The target was a single-stranded DNA-binding protein from Thermospira aquatica. The site was a surface of helix, strands and loops, mixing charged and nonpolar side chains, and the binder was an antibody Fv, numbered sequentially along each chain.

Target sequence: MSKSVNVVVVEGGVVREPQIRYTSEGSAYTRFAIAHTAFSQKQAEKKETSYFEVTAWGKIAEICAAYLKKGRRIIVSGKLHKSRWEDPTGQKHAKVTITANDVKFMPPSKQKKNS

Starting Fv: VH: QVQLTESGPGLVAPSQSLSITCTVSGFSLTSYFIHWVRQPPGKGLEWLVVIFTEGSADYNSALKSRLSISKDNSKSQVFLKMNSLQTDDTAMYYCARLLVEDYWGQGTTLTVSS VL: DIELTQSPATLSVTPGDSVSLSCRASQSIDVYLHWYQQKSHESPRLLIKYTKKLESGIPSRFSGSGSGTDFTLSINSVETEDFGMYFCQQSYNDQWTFGGGTKLEIK

All structures and binding effects here were computed rather than measured, and could be mistaken. Each candidate was compared with the parent sequence, the best design up to that point.

In the first candidate, D to E at position 94 of VL, in CDR-L3, was predicted to be neutral for binding. Aspartate had grazed target K69; the longer glutamate also reached R72, but touched both only lightly.

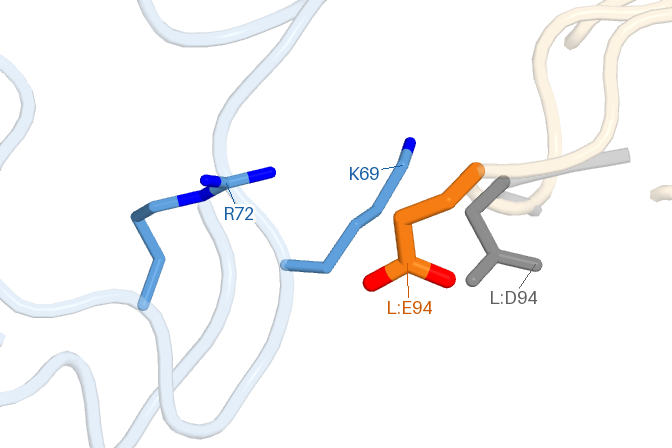
D to E at VL position 94 near target K69 and R72, with the old side chain gray, the new orange and target residues blue. Only one of the repeated predictions is pictured each time, with dashes for its possible hydrogen bonds; the text goes by what most predictions agree on, which may be fewer bonds.

With F to P at position 33 of VH, in CDR-H1, modelled binding strengthened. Phenylalanine had lain against target I63, Y67 and F105. Proline kept only Y67, while VH S31 gained a hydrogen bond to target K59. A compact, rigid residue may have let the loop settle better. This became the parent sequence.

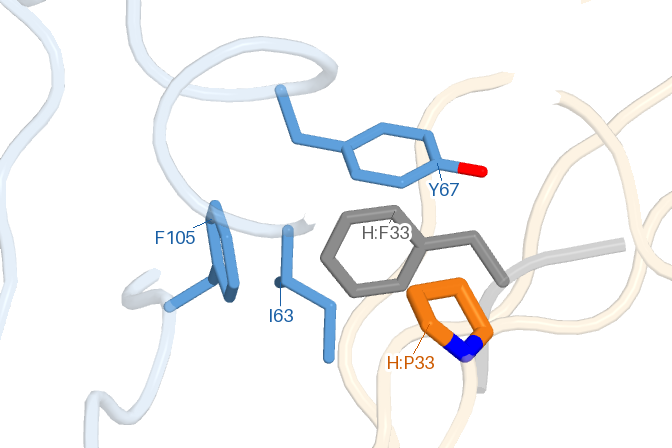
F to P at VH position 33, with target I63, Y67 and F105.

Taken on its own, K to L at framework position 49 of VL strongly disfavored predicted binding. Leucine still touched target E62 but could not replace lysine's salt bridge, suggesting that this carboxylate needed a positive partner.

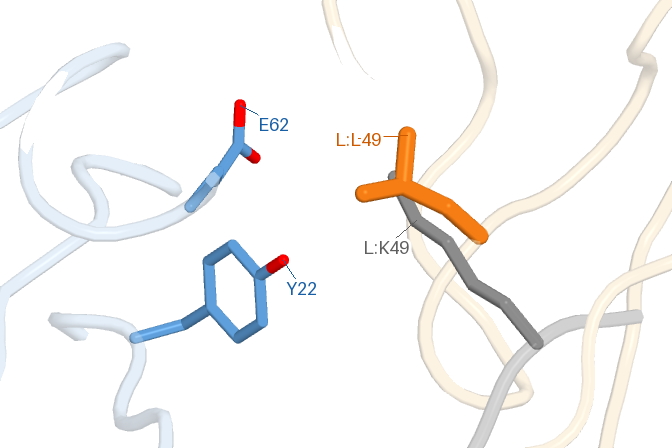
K to L at VL position 49, with target Y22 and E62.

Together, S to V at position 91 and Y to W at position 92 of VL, in CDR-L3, were predicted to be detrimental. The backbone of S91 had hydrogen-bonded to target K69, which Y92 brushed. Neither replacement held a steady contact, though their effects could not be separated.

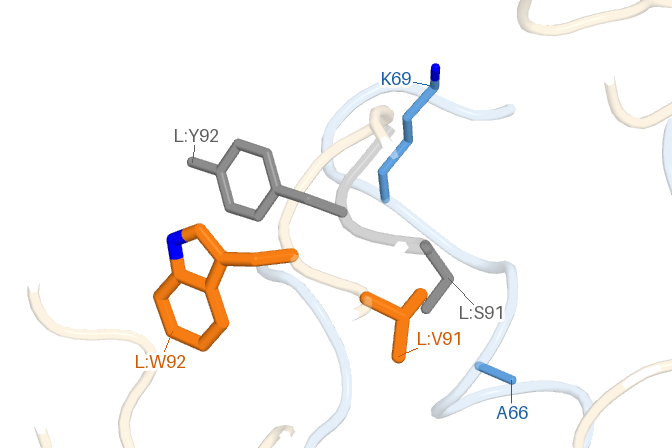
S to V at VL position 91 and Y to W at 92, with target A66 and K69.

When S to E at position 91 of VL was applied, computed binding weakened. The hydrogen bond to target K69 again vanished, and glutamate merely skimmed A65, A66 and K69, apparently finding no good partner for its charge.

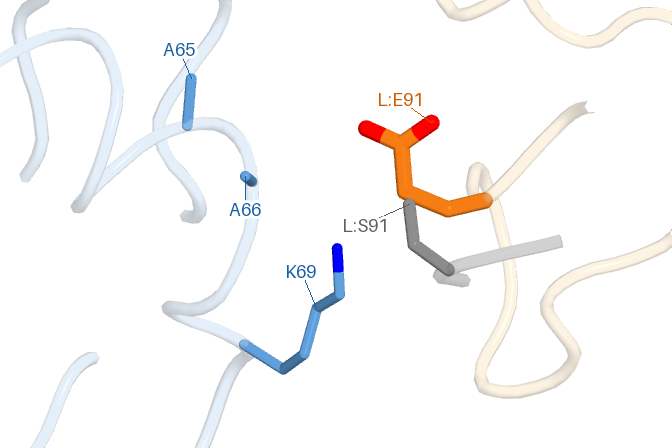
S to E at VL position 91, with target A65, A66 and K69.

By itself, V to I at position 100 of VH, in CDR-H3, appeared neutral in the prediction. Isoleucine kept valine's contacts with target E62 and I63 and added Y67, so the extra carbon seemed to fit without helping.

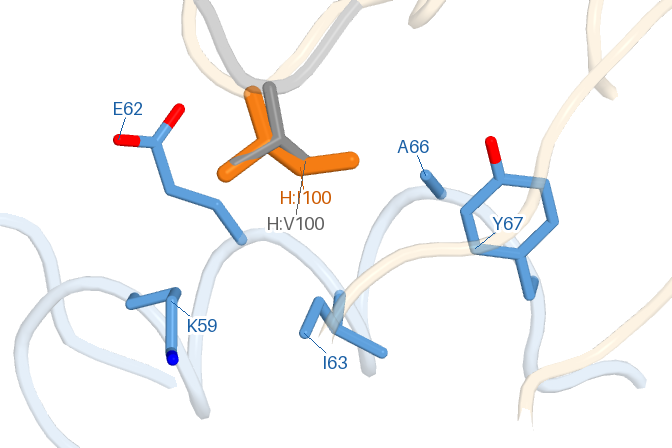
V to I at VH position 100, with target E62, I63 and Y67.

Relative to the parent sequence, P to L at position 33 of VH was predicted to harm binding. Leucine also met target Y67, but the bond from VH S31 to target K59 was lost. As with phenylalanine, a larger, more flexible residue seemed to suit this loop less well.

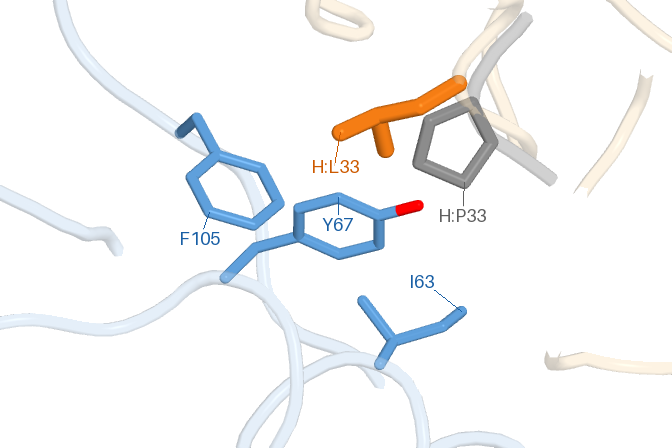
P to L at VH position 33, with target I63, Y67 and F105.

With F to W at position 52 of VH and Y to L at position 50 of VL, both in the second CDRs, predicted binding weakened sharply. The original rings had rested against target Y67 and F105, and against I20, respectively. The candidate could not be placed reliably on the target, so contacts offered no explanation.

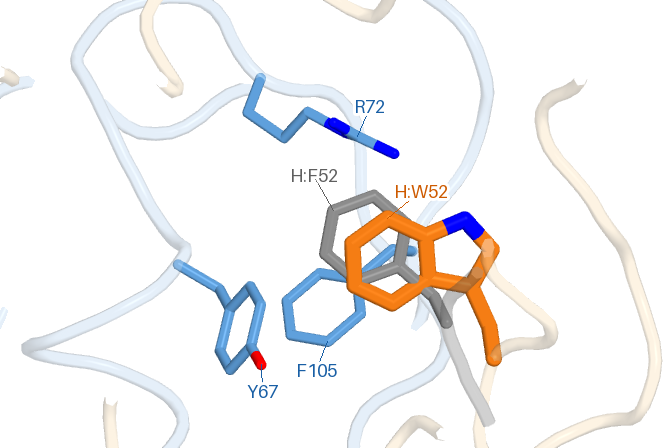
F to W at VH position 52, with target Y67, R72 and F105.

Alone, S to V at position 31 of VH, in CDR-H1, looked neutral for modelled binding. Serine's hydrogen bond to target K59 gave way to glancing contacts with K59 and I63. That bond was apparently dispensable, and so a poor explanation for proline's advantage.

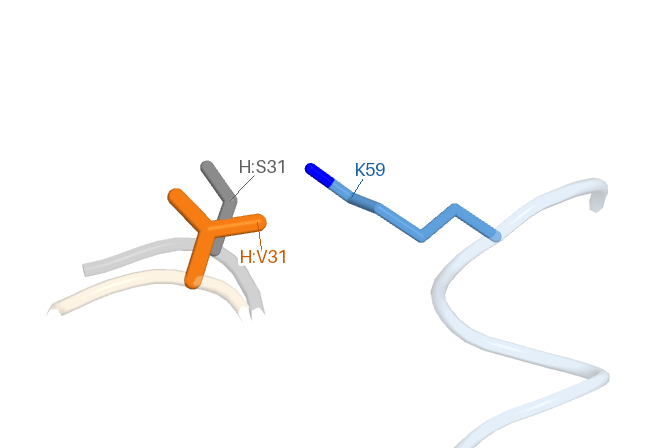
S to V at VH position 31, with target K59.

E to Q at position 54 of VH, in CDR-H2, was likewise predicted to be neutral. Glutamate had touched target K104 and F105 and hydrogen-bonded to the F105 backbone. Glutamine kept only K104, suggesting that neither the charge nor that bond was essential.

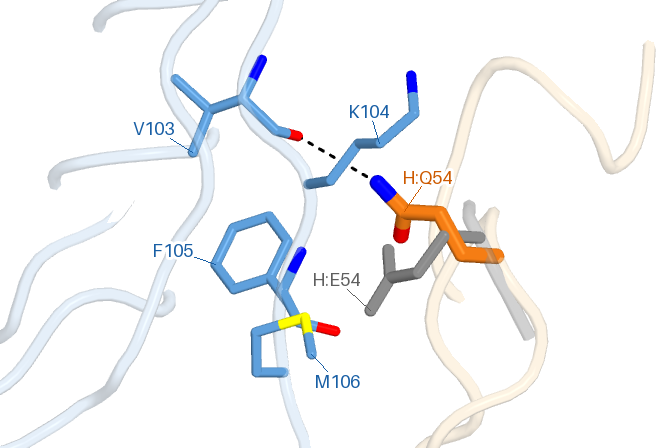
E to Q at VH position 54, with target K104 and F105.

When F to W at position 52 and S to H at position 56 of VH were combined in CDR-H2, expected binding weakened. Tryptophan retained target Y67 and F105, while histidine traded serine's bond to the F105 backbone for contact with P108. VH H35 lost its hold on target Y67, perhaps because the bulkier pair shifted the fit.

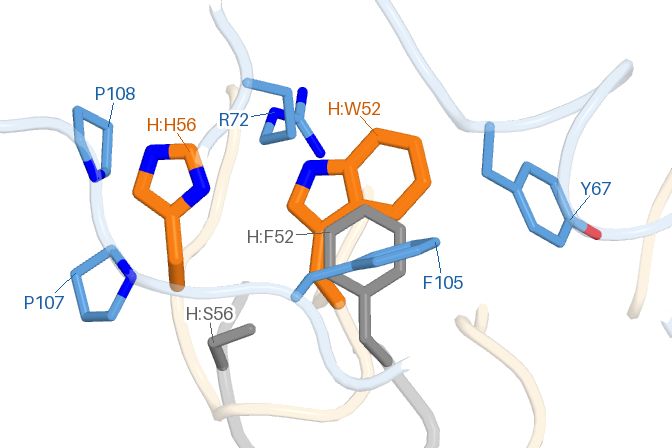
F to W at VH position 52 and S to H at 56, with target Y67, F105 and P108.

Taken as a pair, Y to K at position 32 and S to K at position 91 of VL favored predicted binding. In CDR-L1, tyrosine had only brushed the target, whereas K32 formed a salt bridge with target E17 and a hydrogen bond to Q19. VL K91 exchanged the bond to target K69 for one to the A66 backbone. Long, positive side chains plausibly suited these oxygen atoms, and the pair entered the parent sequence.

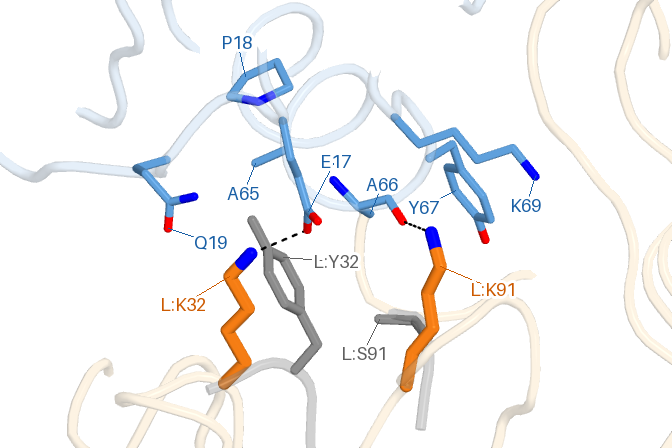
Y to K at VL position 32 and S to K at 91, with target E17, Q19, A66 and K69.

W to F at position 96 of VL, in CDR-L3, was predicted to be detrimental. The smaller ring still met target Y67, but VL K91 lost its bond to target A66. Tryptophan's bulk may have supported that arrangement.

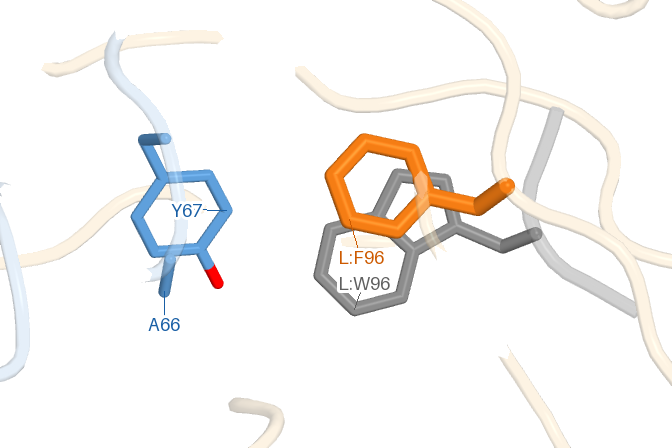
W to F at VL position 96, with target A66 and Y67.

With L to I at position 98 of VH, in CDR-H3, modelled binding stayed about the same. Both residues hydrogen-bonded to target Y67 through their backbone, which probably explained the tolerance.

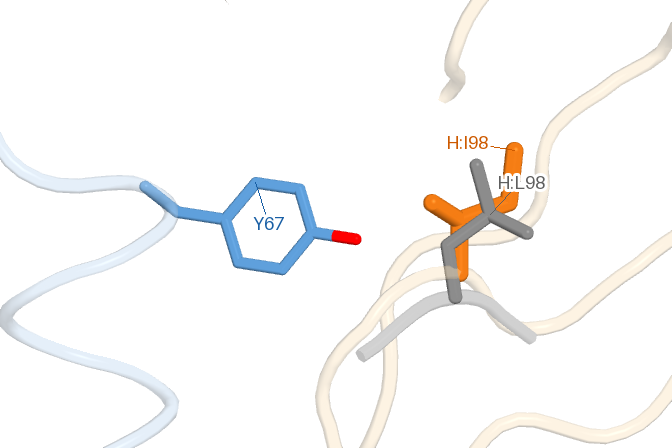
L to I at VH position 98, with target Y67.

Taken together, F to W at position 52 and L to V at position 99 of VH disfavored computed binding. Tryptophan added target R72 to Y67 and F105, while CDR-H3 position 99 lost a faint touch on E62 and still grazed A66. VH H35 again lost its hydrogen bond to target Y67, casting suspicion on tryptophan, though it was never tried alone.

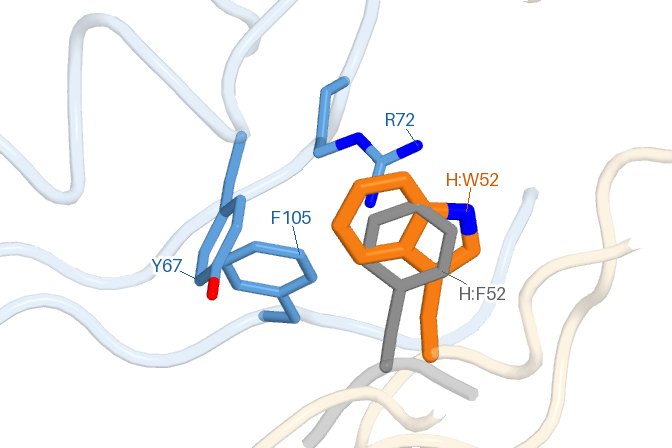
F to W at VH position 52, with target Y67, R72 and F105.

K to T at position 91 of VL was predicted to hurt binding. Threonine lost the bond to the target's A66 backbone and only skimmed K69, while VH L98 lost its bond to target Y67. Lysine's reach and charge therefore seemed to matter in their own right.

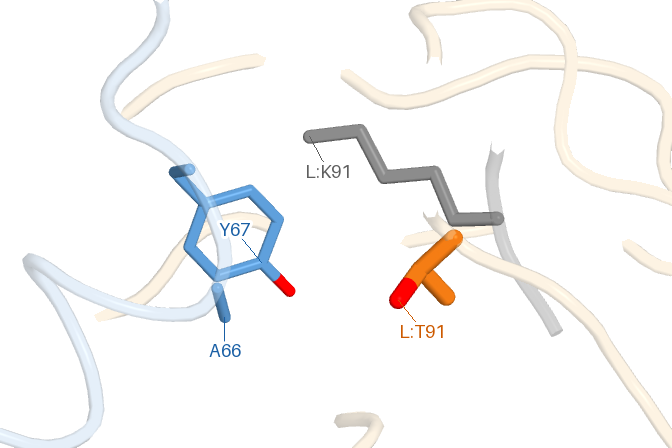
K to T at VL position 91, with target A66 and Y67.

When V to T at position 50 of VH, in CDR-H2, accompanied W to Y at position 96 of VL, predicted binding weakened. Threonine lost valine's slight contact with target Y67, and tyrosine only grazed the ring that tryptophan had pressed against. Thinner nonpolar cover around Y67 was a plausible cause.

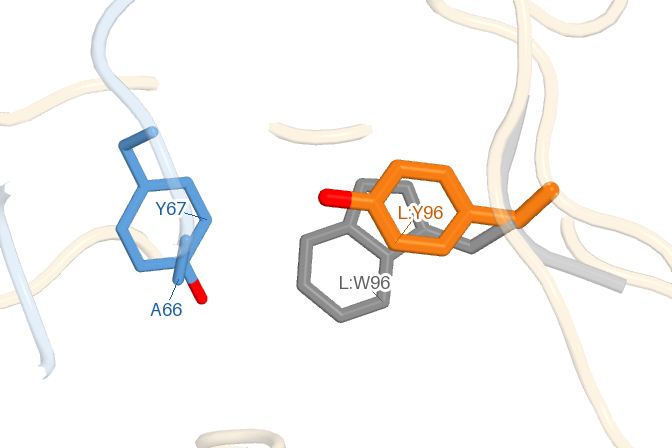
W to Y at VL position 96, with target A66 and Y67.

On its own, D to Q at position 94 of VL appeared neutral for expected binding. Glutamine stayed against target K69 without aspartate's salt bridge, suggesting that this charge pair contributed little.

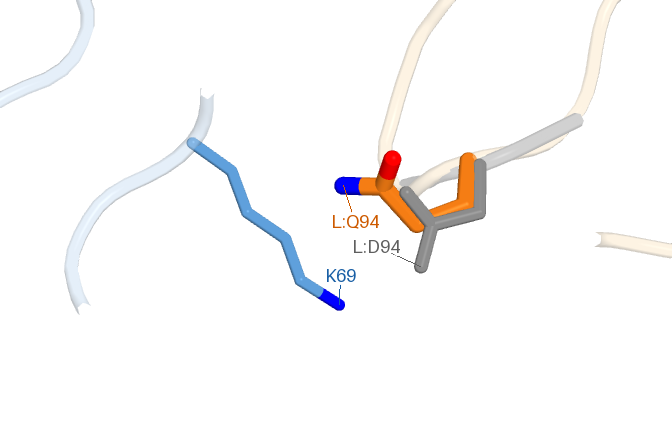
D to Q at VL position 94, with target K69.

The best design thus carried P33 in VH and K32 and K91 in VL. It was predicted to bind far better than the starting Fv, with moderate confidence in the modelled interface.

Final Fv: VH: QVQLTESGPGLVAPSQSLSITCTVSGFSLTSYPIHWVRQPPGKGLEWLVVIFTEGSADYNSALKSRLSISKDNSKSQVFLKMNSLQTDDTAMYYCARLLVEDYWGQGTTLTVSS VL: DIELTQSPATLSVTPGDSVSLSCRASQSIDVKLHWYQQKSHESPRLLIKYTKKLESGIPSRFSGSGSGTDFTLSINSVETEDFGMYFCQQKYNDQWTFGGGTKLEIK

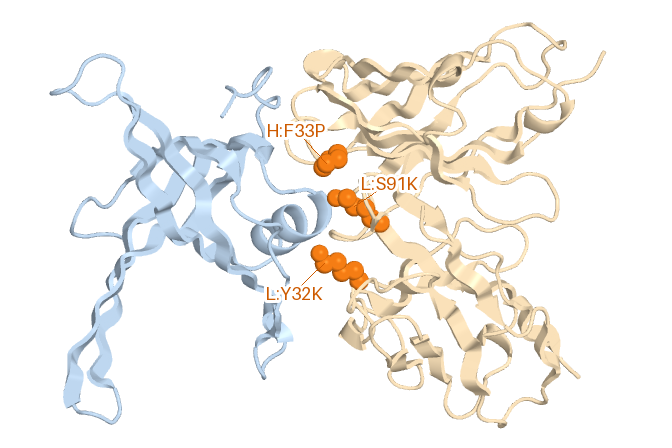
The final complex, with the target pale blue, the binder pale orange and side chains that differ from the start as orange spheres.

So what did this target want? The predictions favored enclosing target Y67 with compact proline at VH 33, phenylalanine at VH 52 and broad tryptophan at VL 96, secured by hydrogen bonds from VH H35 and the VH 98 backbone. They also favored lysines in VL: at 49 for target E62, at 91 for the A66 backbone and, tested only jointly with 91, at 32 for E17. VH 31, 54, 98 and 100 and VL 94 tolerated the alternatives tried.

The predictions argued against removing the charge at VL 49, placing short or acidic residues at VL 91, shrinking VL 96 or enlarging VH 33. Every candidate with tryptophan at VH 52 also fared worse, so that substitution deserved caution.